Mutating a minibinder against a CHRD domain-containing protein

How does a small protein grip a surface where greasy side chains sit among charged ones? On this CHRD domain-containing protein from Chitinophagaceae, the strands display valine and isoleucine beside lysine, arginine and glutamine. A binder has to cover the hydrophobic groups while leaving the polar ones with water or a suitable partner.

The target sequence: MRKQFQQTAFLLGITIALASCSKYSNEMTENQSRLSEKQNEFSATMPASQSSDDVIVFTQVVQLEGSQEVPAVDTDTKGIAILRVSKSKKLYSKIIIQKLADGDALRFAHVHMGARGANGPVRIGLADNASQFGINRTIQLTDAQFTLLTEGACYVNAHSNFSPGGIVRGQIR

The starting binder, 75 residues long: QEFNFSDEELKALIEIYQAIYNGTIDKLDPSILAKYNDDSFKSLVKFFKDDPEAYEIFIEYVAQKSPELLEIALQ

Predicted starting complex, target first:
Amino acid sequence: MRKQFQQTAFLLGITIALASCSKYSNEMTENQSRLSEKQNEFSATMPASQSSDDVIVFTQVVQLEGSQEVPAVDTDTKGIAILRVSKSKKLYSKIIIQKLADGDALRFAHVHMGARGANGPVRIGLADNASQFGINRTIQLTDAQFTLLTEGACYVNAHSNFSPGGIVRGQIR
Amino acid sequence: QEFNFSDEELKALIEIYQAIYNGTIDKLDPSILAKYNDDSFKSLVKFFKDDPEAYEIFIEYVAQKSPELLEIALQ
């Protein structure tokens, strides 16, 4: 199934053929070829120590919402957490928050240990200040953090000035 | 970056993103894209641009499954 995105066709088809083709038909073929080449470029641009041990072994995309906080937070604020963990225990994270109330400000985002419906301690810092939201971050995990994130009961939340205990939460497990 | 997705658009975004990384996007029903209007679809494309791997997979999905949206996606 992924063979339909063959790298060879992408490499051969893109470098030269700009003339006279239907833009939309060529864009469909070029987009498939670009995907294959992008995957190669991504692998090639990663540091050498990451090429074999940076295979992604865990991916989680979670919705962050006030109703998951304990106690629940009545808010229009919402978000998404994107977490990818490599075999070398690097976490690639991005935390997006929408509809923060006027006058509020983001402070932190964390992974906490804890089952659904329970609060627990901070275990992984995802954002230490407002400027670290909305961007991709790379965090080297300890063995304990890796085990928690990939196997344990944990959740992501964000903290704000109006809700310092957490404004929105997304359970991982 | 600031995004303003509705709850349904955000749920759809999460489903698309997960399908990309699970390798199952070819089985994703393209009616999921109908949850976006033109403006929110442009925002969805911008959201993926910060993740080049996901962006390329997403654009190919649009090109194959909803070619009428491709011009908007490539703007």
């Amino acid at each position: 199934m992924r063979k339909q995105f063959q790298q060879t066709a992408f490499l051969l088809g893109i470098t030269i053929a700009l003339a006279s083709c239907s833009k939309y038909s060529n864009e469909m073929t070029e987009n498939q070829s670009r995907l294959s080449e992008k995957q190669n470029e991504f692998s090639a641009t990663m540091p050498a120590s990451q090429s074999s041990d940076d295979v992604i072994v865990f991916t989680q995309v979670v919705q962050l919402e006030g109703s998951q906080e304990v106690p629940a937070v009545d808010t229009d604020t919402k978000g998404i957490a994107i977490l990818r963990v490599s075999k070398s225990k690097k976490l690639y994270s991005k935390i997006i928050i929408q509809k923060l109330a006027d006058g509020d400000a983001l402070r932190f985002a964390h992974v906490h240990m804890g089952a659904r419906g329970a609060n627990g301690p901070v275990r992984i810092g995802l954002a230490d200040n407002a400027s670290q939201f909305g961007i991709n971050r790379t965090i080297q995990l300890t063995d304990a953090q890796f085990t928690l994130l990939t196997e344990g009961a944990c959740y992501v939340n964000a903290h704000s000035n109006f809700s310092p205990g957490g404004i929105v939460r997304g359970q991982i497990r | 970056q600031e995004f303003n997705f509705s709850d349904e658009e955000l749920k759809a975004l999460i489903e698309i993103y997960q399908a990309i990384y699970n390798g199952t996007i070819d089985k994703l029903d393209p009616s999921i894209l109908a949850k976006y209007n033109d403006d929110s679809f442009k925002s969805l494309v911008k959201f993926f641009k910060d993740d080049p791997e996901a962006y390329e997979i997403f654009i190919e999905y649009v090109a194959q499954k909803s070619p009428e949206l491709l011009e908007i996606a490539l703007q």

Every structure and binding effect described here is computed rather than measured. Each mutant is compared with the parent sequence, meaning the best design so far. Mutations are always in the binder, and target residues are identified as such.

Would Phe3 to His, Tyr17 to Ile and Pro52 to Tyr together outcompete the starting binder? Loop residue Phe3 rests on target Ile96, Tyr17 in helix 1 covers target Val61 and Ile82, and Pro52 in helix 4 has no lasting contact. Yes, the mutant is predicted to win, and it becomes the parent sequence. In a shifted pose, His3 has no stable partner, Ile17 covers the same pair, and Tyr52 meets target Phe42, Ser43 and Met46. The added aromatic surface may help, but the three effects cannot be separated.

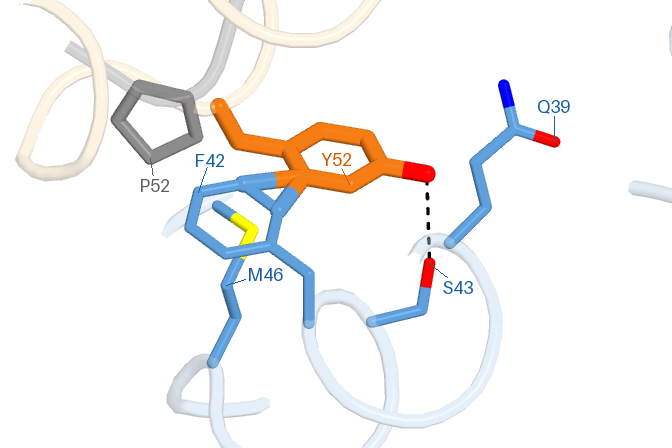
Pro52 to Tyr near target Gln39, Phe42, Ser43 and Met46, with the old side chain gray, the new one orange and target residues blue. Only one of the repeated predictions is pictured each time, with dashes for its possible hydrogen bonds; the text counts only contacts that most of the models share.

With Ala63 to Lys, at a helix 4 position that just grazes target Leu35, would the binder hold on more firmly? Yes, more firmly by prediction, and Lys63 is kept. The lysine finds no regular partner, and as the pose shifts Tyr52 leaves target Ser43. The contacts do not explain the gain.

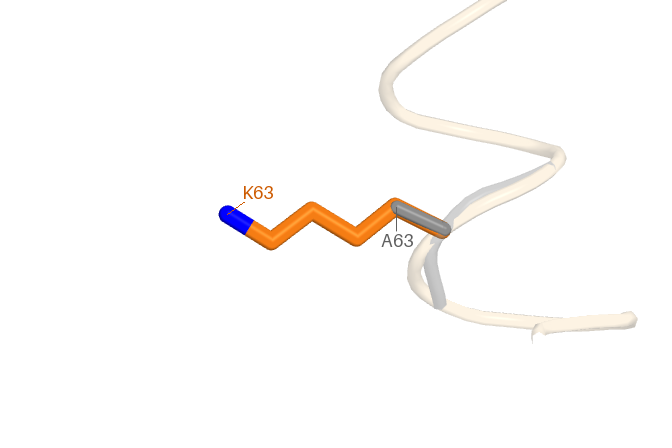
Ala63 to Lys, with no target residue near enough to draw.

Is a mutant combining Ile17 to Tyr, Tyr52 to Pro and Lys63 to Ala a tighter or a looser binder? Of these, only Ile17 now has steady contacts, with target Val61 and Ile82. The prediction is far looser, so the parent sequence stays. Tyr17 touches the same pair and the other two positions remain unengaged, yet the binder adopts a different pose. Since His3 is the only change left from the start, it seems insufficient to account for the earlier gains.

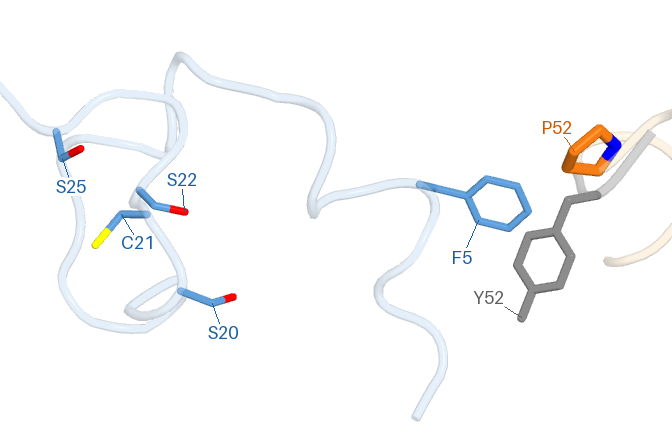
Tyr52 to Pro, with target Phe5, Ser20, Cys21, Ser22 and Ser25.

Would Asp7 to Ala, Ile17 to Val and Asp51 to Glu outcompete the parent sequence? Asp7 in helix 1 forms a salt bridge with target Lys78, Ile17 covers target Val61 and Ile82, and loop residue Asp51 brushes target Arg84 and Asn136. No, the mutant is expected to lose heavily and is dropped. Its placement is too uncertain for contacts to be read. Losing a charge pair and shrinking a hydrophobic side chain could both contribute.

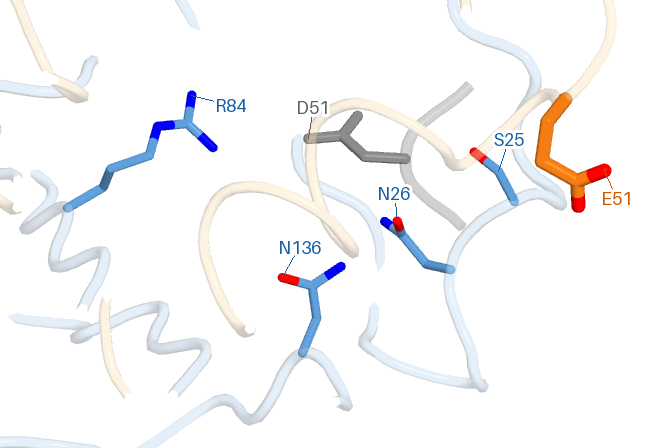
Asp51 to Glu, overlaid on the parent's pose, with target Ser25, Asn26, Arg84 and Asn136.

Would Tyr21 to Gln and Asn22 to Asp, both in helix 1, give a firmer hold? Tyr21 lies against target Thr59, Ile82 and Arg84, while Asn22 has no consistent partner. No, the computed hold is about the same, and neither mutation is kept. In a different pose, Gln21 retains only target Arg84 and Asp22 grazes target Thr59. The ring appears dispensable in this combination.

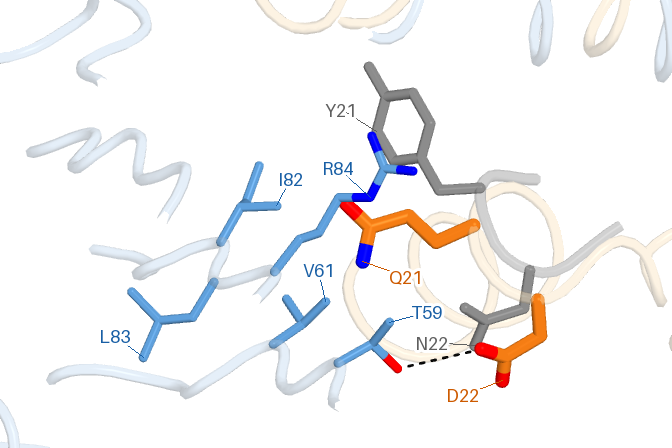
Tyr21 to Gln and Asn22 to Asp, with target Thr59, Val61, Ile82, Leu83 and Arg84.

Does Asp50 to Asn, at a loop position salt-bridged to target Lys94, make binding tighter or looser? Looser, as modelled, so Asp50 stays. Asn50 only skims target Asn136, and the shifted pose takes Tyr21 off target Ile82. Asparagine has nearly the shape of aspartate but is neutral, which suggests that the charge matters here.

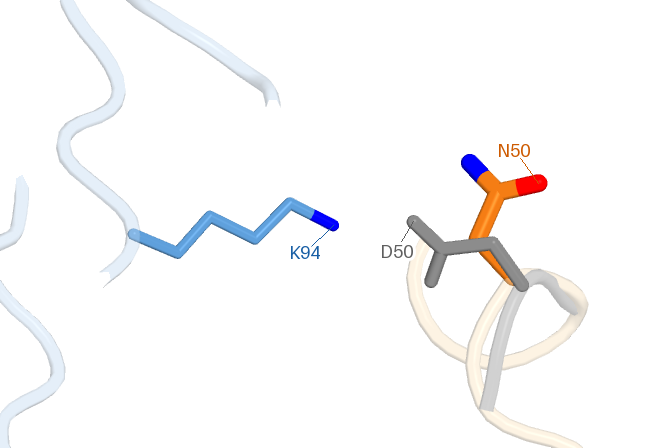
Asp50 to Asn, with target Lys94.

Would Glu53 to Gln outcompete the parent sequence? This helix 4 residue pairs with target Arg84 in the starting design but has no stable contact in the current parent. Plausibly not; the two are predicted to be evenly matched, and Glu53 remains. The pose shifts and Gln53 is also unpaired. Removing a charge probably costs little when that charge has no partner.

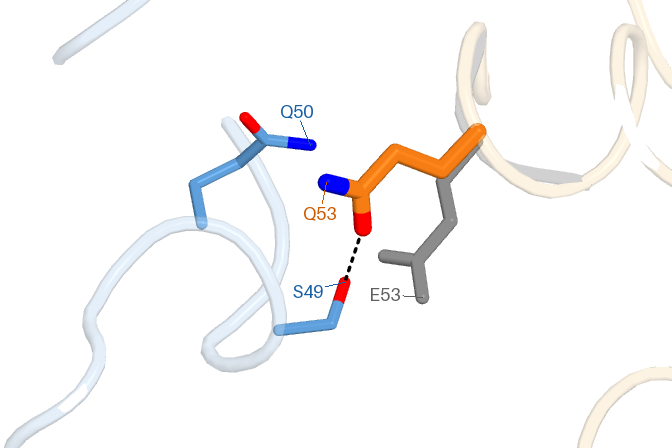
Glu53 to Gln, with target Ser49 and Gln50.

With Ile14 to Ala, where helix 1 presses on target Val61, Gln63 and Ile80, would the binder hold on more firmly? Yes, the predicted hold is firmer, and Ala14 is carried forward. Alanine touches only target Gln63, but the pose shifts so that Leu10 reaches target Gly79 and Gln18 hydrogen-bonds to the backbone of target Val61. Phe47 gives up a backbone hydrogen bond to target Lys94. A smaller side chain may let the helix settle more favorably on the strands.

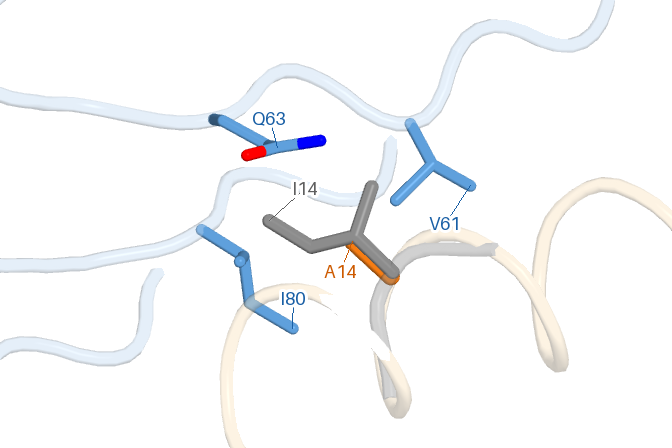
Ile14 to Ala, with target Val61, Gln63 and Ile80.

Is the Phe5 to Met mutant tighter or looser than the parent sequence? This loop residue makes a backbone hydrogen bond to target Gln98. Much looser, according to the prediction, and Phe5 is retained. Met5 preserves that bond and Phe47 gains contact with target Lys94, so the contacts offer no explanation. Perhaps the rigid ring helps organize the binder's own loop.

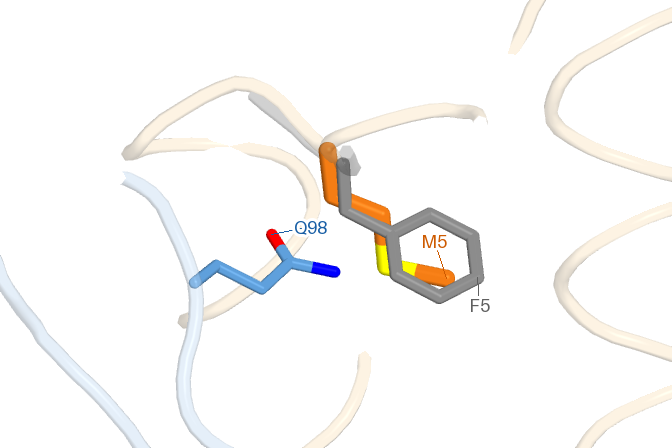
Phe5 to Met, with target Gln98.

Would Ile17 to Tyr alone, over target Val61 and Ile82, outcompete the parent sequence? Plausibly not; their computed binding is similar, and the mutation is not adopted. Tyr17 rests on target Ile82 and hydrogen-bonds to target Lys94, while Asp50 gains target Asn136. However, Ala14 leaves target Gln63, Phe47 leaves target Ile82, and Gln18 loses its hydrogen bond. The gains and losses may cancel.

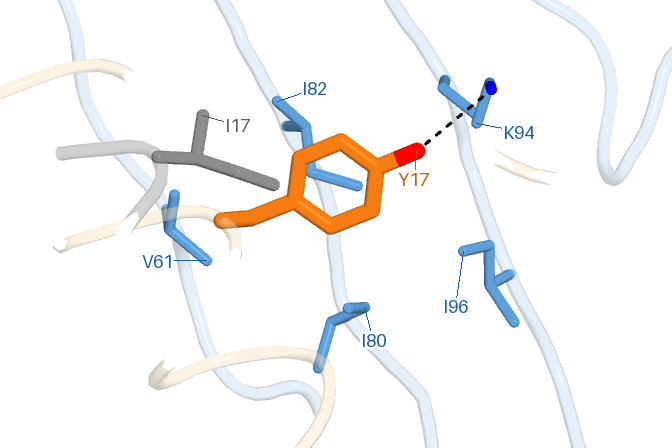
Ile17 to Tyr, with target Val61, Ile80, Ile82, Lys94 and Ile96.

Would Leu10 to Met, Ala14 to Glu and Tyr55 to Glu strengthen the hold? Leu10 in helix 1 touches target Lys78, Gly79, Ile80 and Gln98, Ala14 meets target Gln63, and Tyr55 in helix 4 lies on target Lys38 and Phe42. No, the predicted hold is far weaker, and all three are discarded. Glu14 hydrogen-bonds to target Gln63 and reaches target Ile80, but Met10 loses target Lys78 and Glu55 disengages. A carboxylate against isoleucine and the loss of aromatic packing are both plausible costs.

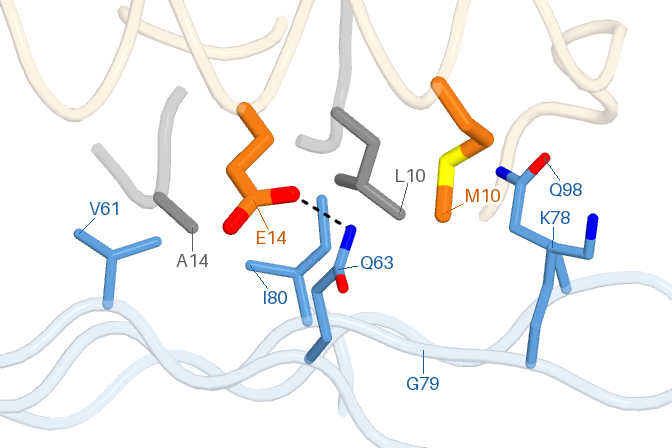
Leu10 to Met and Ala14 to Glu, with target Val61, Gln63, Lys78, Gly79, Ile80 and Gln98.

Do Lys11 to Gln, Gln18 to Ser and Asp51 to Arg give a tighter or a looser binder? In helix 1, Lys11 brushes target Gln63 and Gln18 both touches and hydrogen-bonds to target Val61; Asp51 has no steady partner. Far looser is the prediction, and the parent sequence stands. Gln11 settles on target Gln63, but the short Ser18 hardly reaches target Val61. Arg51 hydrogen-bonds to target Asn136 while bringing positive charge close to target Arg84. That repulsion and the lost Gln18 bond may each play a part.

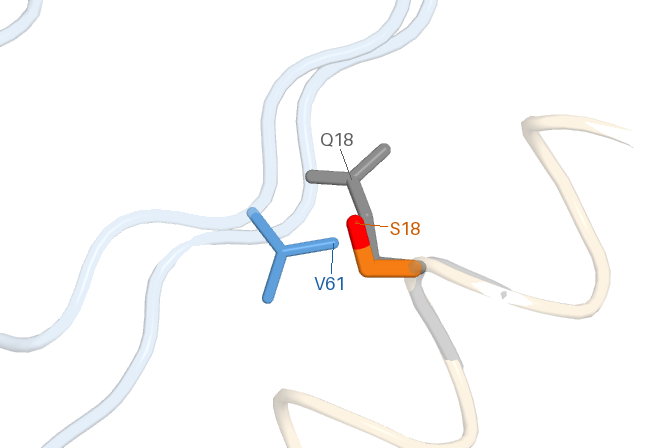
Gln18 to Ser, with target Val61.

Would Glu71 to Ser, removing a helix 5 charge that lies near the like charge of target Glu27, outcompete the parent sequence? Plausibly not; they are modelled as about equal, and Glu71 stays. The pose shifts and Ser71 makes no lasting contact. Any repulsion here is probably weak, perhaps screened by water.

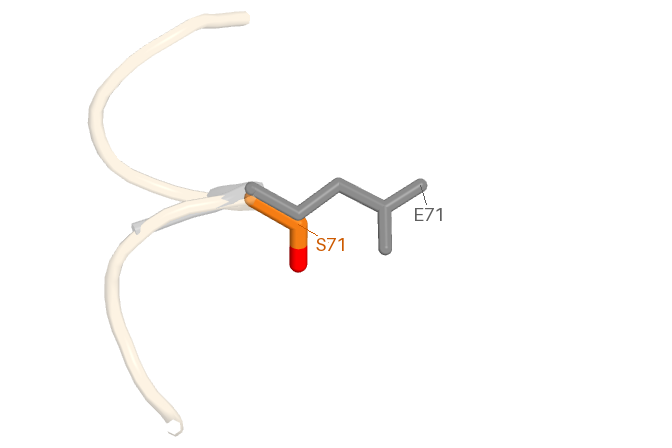
Glu71 to Ser, with no target residue within drawing range.

With Phe47 to Tyr and Lys49 to Arg in helix 3, would the binder grip more firmly? Phe47 sits on target Ile82 and Ile96, and Lys49 lightly touches target Phe42. No, less firmly by prediction, so neither is kept. Tyr47 adds target Lys94 to its partners and Arg49 leans on target Phe42, so lost contact is not an evident cause. One possibility is that a hydroxyl is costly to bury beside the isoleucines.

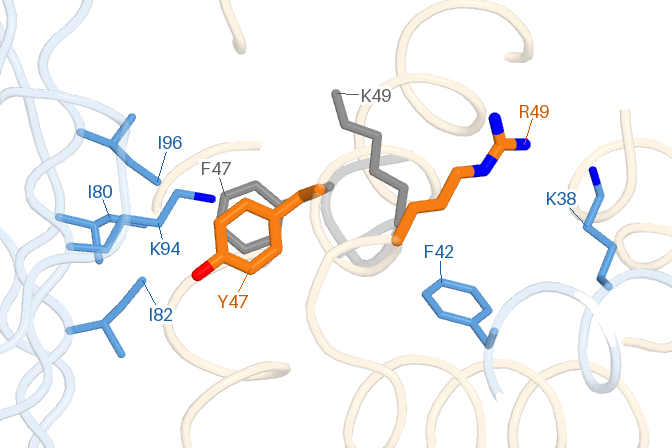
Phe47 to Tyr and Lys49 to Arg, with target Lys38, Phe42, Ile80, Ile82, Lys94 and Ile96.

Is a mutant with His3 to Tyr and Ile17 to Tyr tighter or looser? His3 only grazes target Gln98, while Ile17 covers target Val61 and Ile82. It is predicted to be tighter and becomes the parent sequence. Tyr3 lies against target Lys94 and Ile96 and hydrogen-bonds to the lysine, and Tyr17 covers the same pair as before. In the shifted pose, Asn4 gains a backbone hydrogen bond to target Gln98 and Phe5 reaches target Ile96, although Gln18 loses its hydrogen bond. Because Ile17 to Tyr alone makes little difference to the same parent, Tyr3 likely drives the gain, possibly in cooperation with Tyr17.

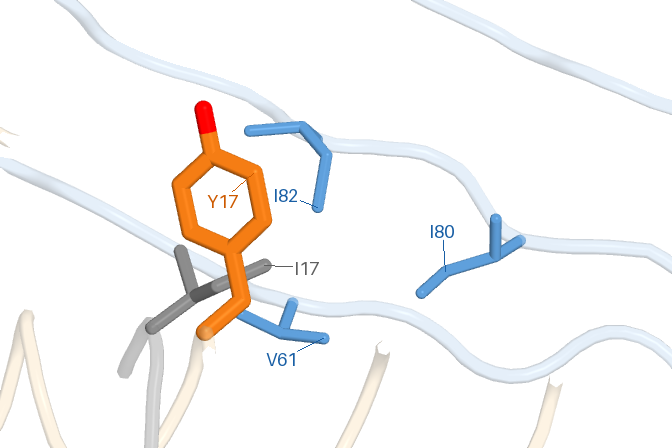
Ile17 to Tyr, with target Val61, Ile80 and Ile82.

Would Gln1 to Val, Leu10 to Asn and Lys11 to Arg outcompete this parent sequence? Gln1 touches target Ile96, Ile97 and Phe133, bonding to the backbone of that Ile97. Leu10 covers target Lys78, Gly79, Ile80 and Ile96, and Lys11 skims target Gln63. No, the mutant is predicted to lose by a wide margin and is set aside. In a different pose, Val1 is unengaged, Arg11 brushes target Gln98, and Asn10 hydrogen-bonds to target Lys94 and Gly134. Those bonds apparently cannot make up for the lost terminal contacts and leucine packing.

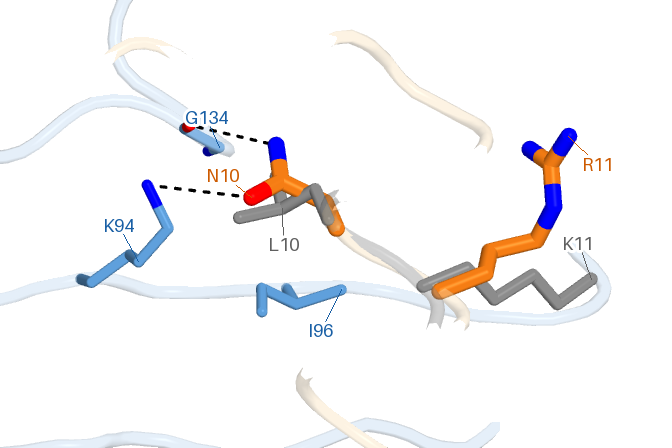
Leu10 to Asn and Lys11 to Arg, with target Lys94, Ile96 and Gly134.

Would Ala14 to Ser, at the contact with target Gln63, make the hold firmer? No, the computed hold is much weaker, and Ala14 stays. Ser14 makes only glancing contact with target Val61, Gln63 and Ile80, and as the pose shifts Tyr3 loses its packing against target Lys94. Serine may leave a hydroxyl unsatisfied near hydrophobic groups, and it favors a helix less than alanine does.

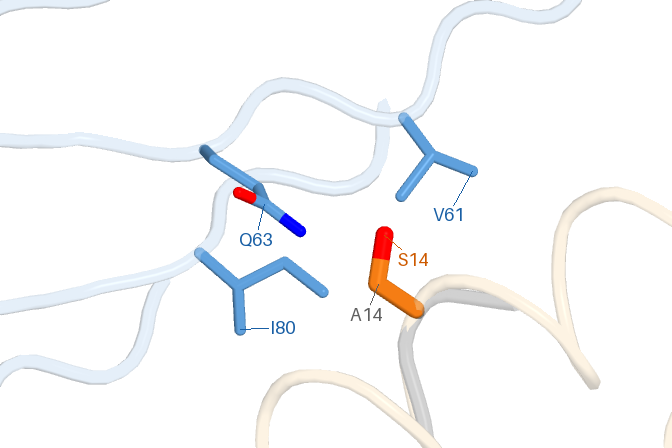
Ala14 to Ser, with target Val61, Gln63 and Ile80.

The best design overall carries Phe3 to Tyr, Ile14 to Ala, Pro52 to Tyr and Ala63 to Lys, with position 17 back at its original tyrosine. It is predicted to bind far better than the start, and its interface is modelled with confidence.

Its sequence: QEYNFSDEELKALAEIYQAIYNGTIDKLDPSILAKYNDDSFKSLVKFFKDDYEAYEIFIEYVKQKSPELLEIALQ

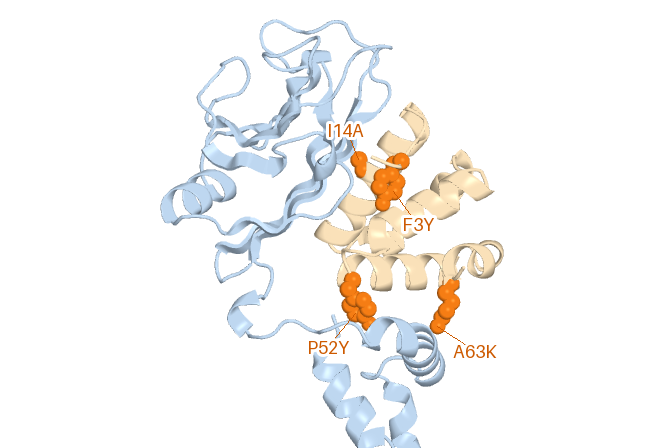
The whole final complex, with the target pale blue, the binder pale orange and side chains that differ from the start as orange spheres.

For this target, the predictions favor hydrophobic cover over its Val61, Ile80, Ile82 and Ile96, supplied by binder Leu10, Phe47 and tyrosine or isoleucine at position 17. Alanine is the best residue tried at position 14. The binder's opening loop does best with Tyr3 against target Lys94 and Phe5 beside target Gln98, with Gln1 extending the contact. Among the charges, Asp50 opposite target Lys94 has the most direct support, while Asp7 and Asp51 pair with target Lys99 and Arg84 in the final model. Lys63 is favored for unclear reasons, and Tyr52 is never tested alone.

The predictions argue against serine at binder position 14, methionine at 5 and neutral asparagine at 50. Less certainly, because the mutations come in groups, they also discourage replacing Leu10, shortening Gln18, adding a hydroxyl to Phe47 or placing a positive charge beside target Arg84.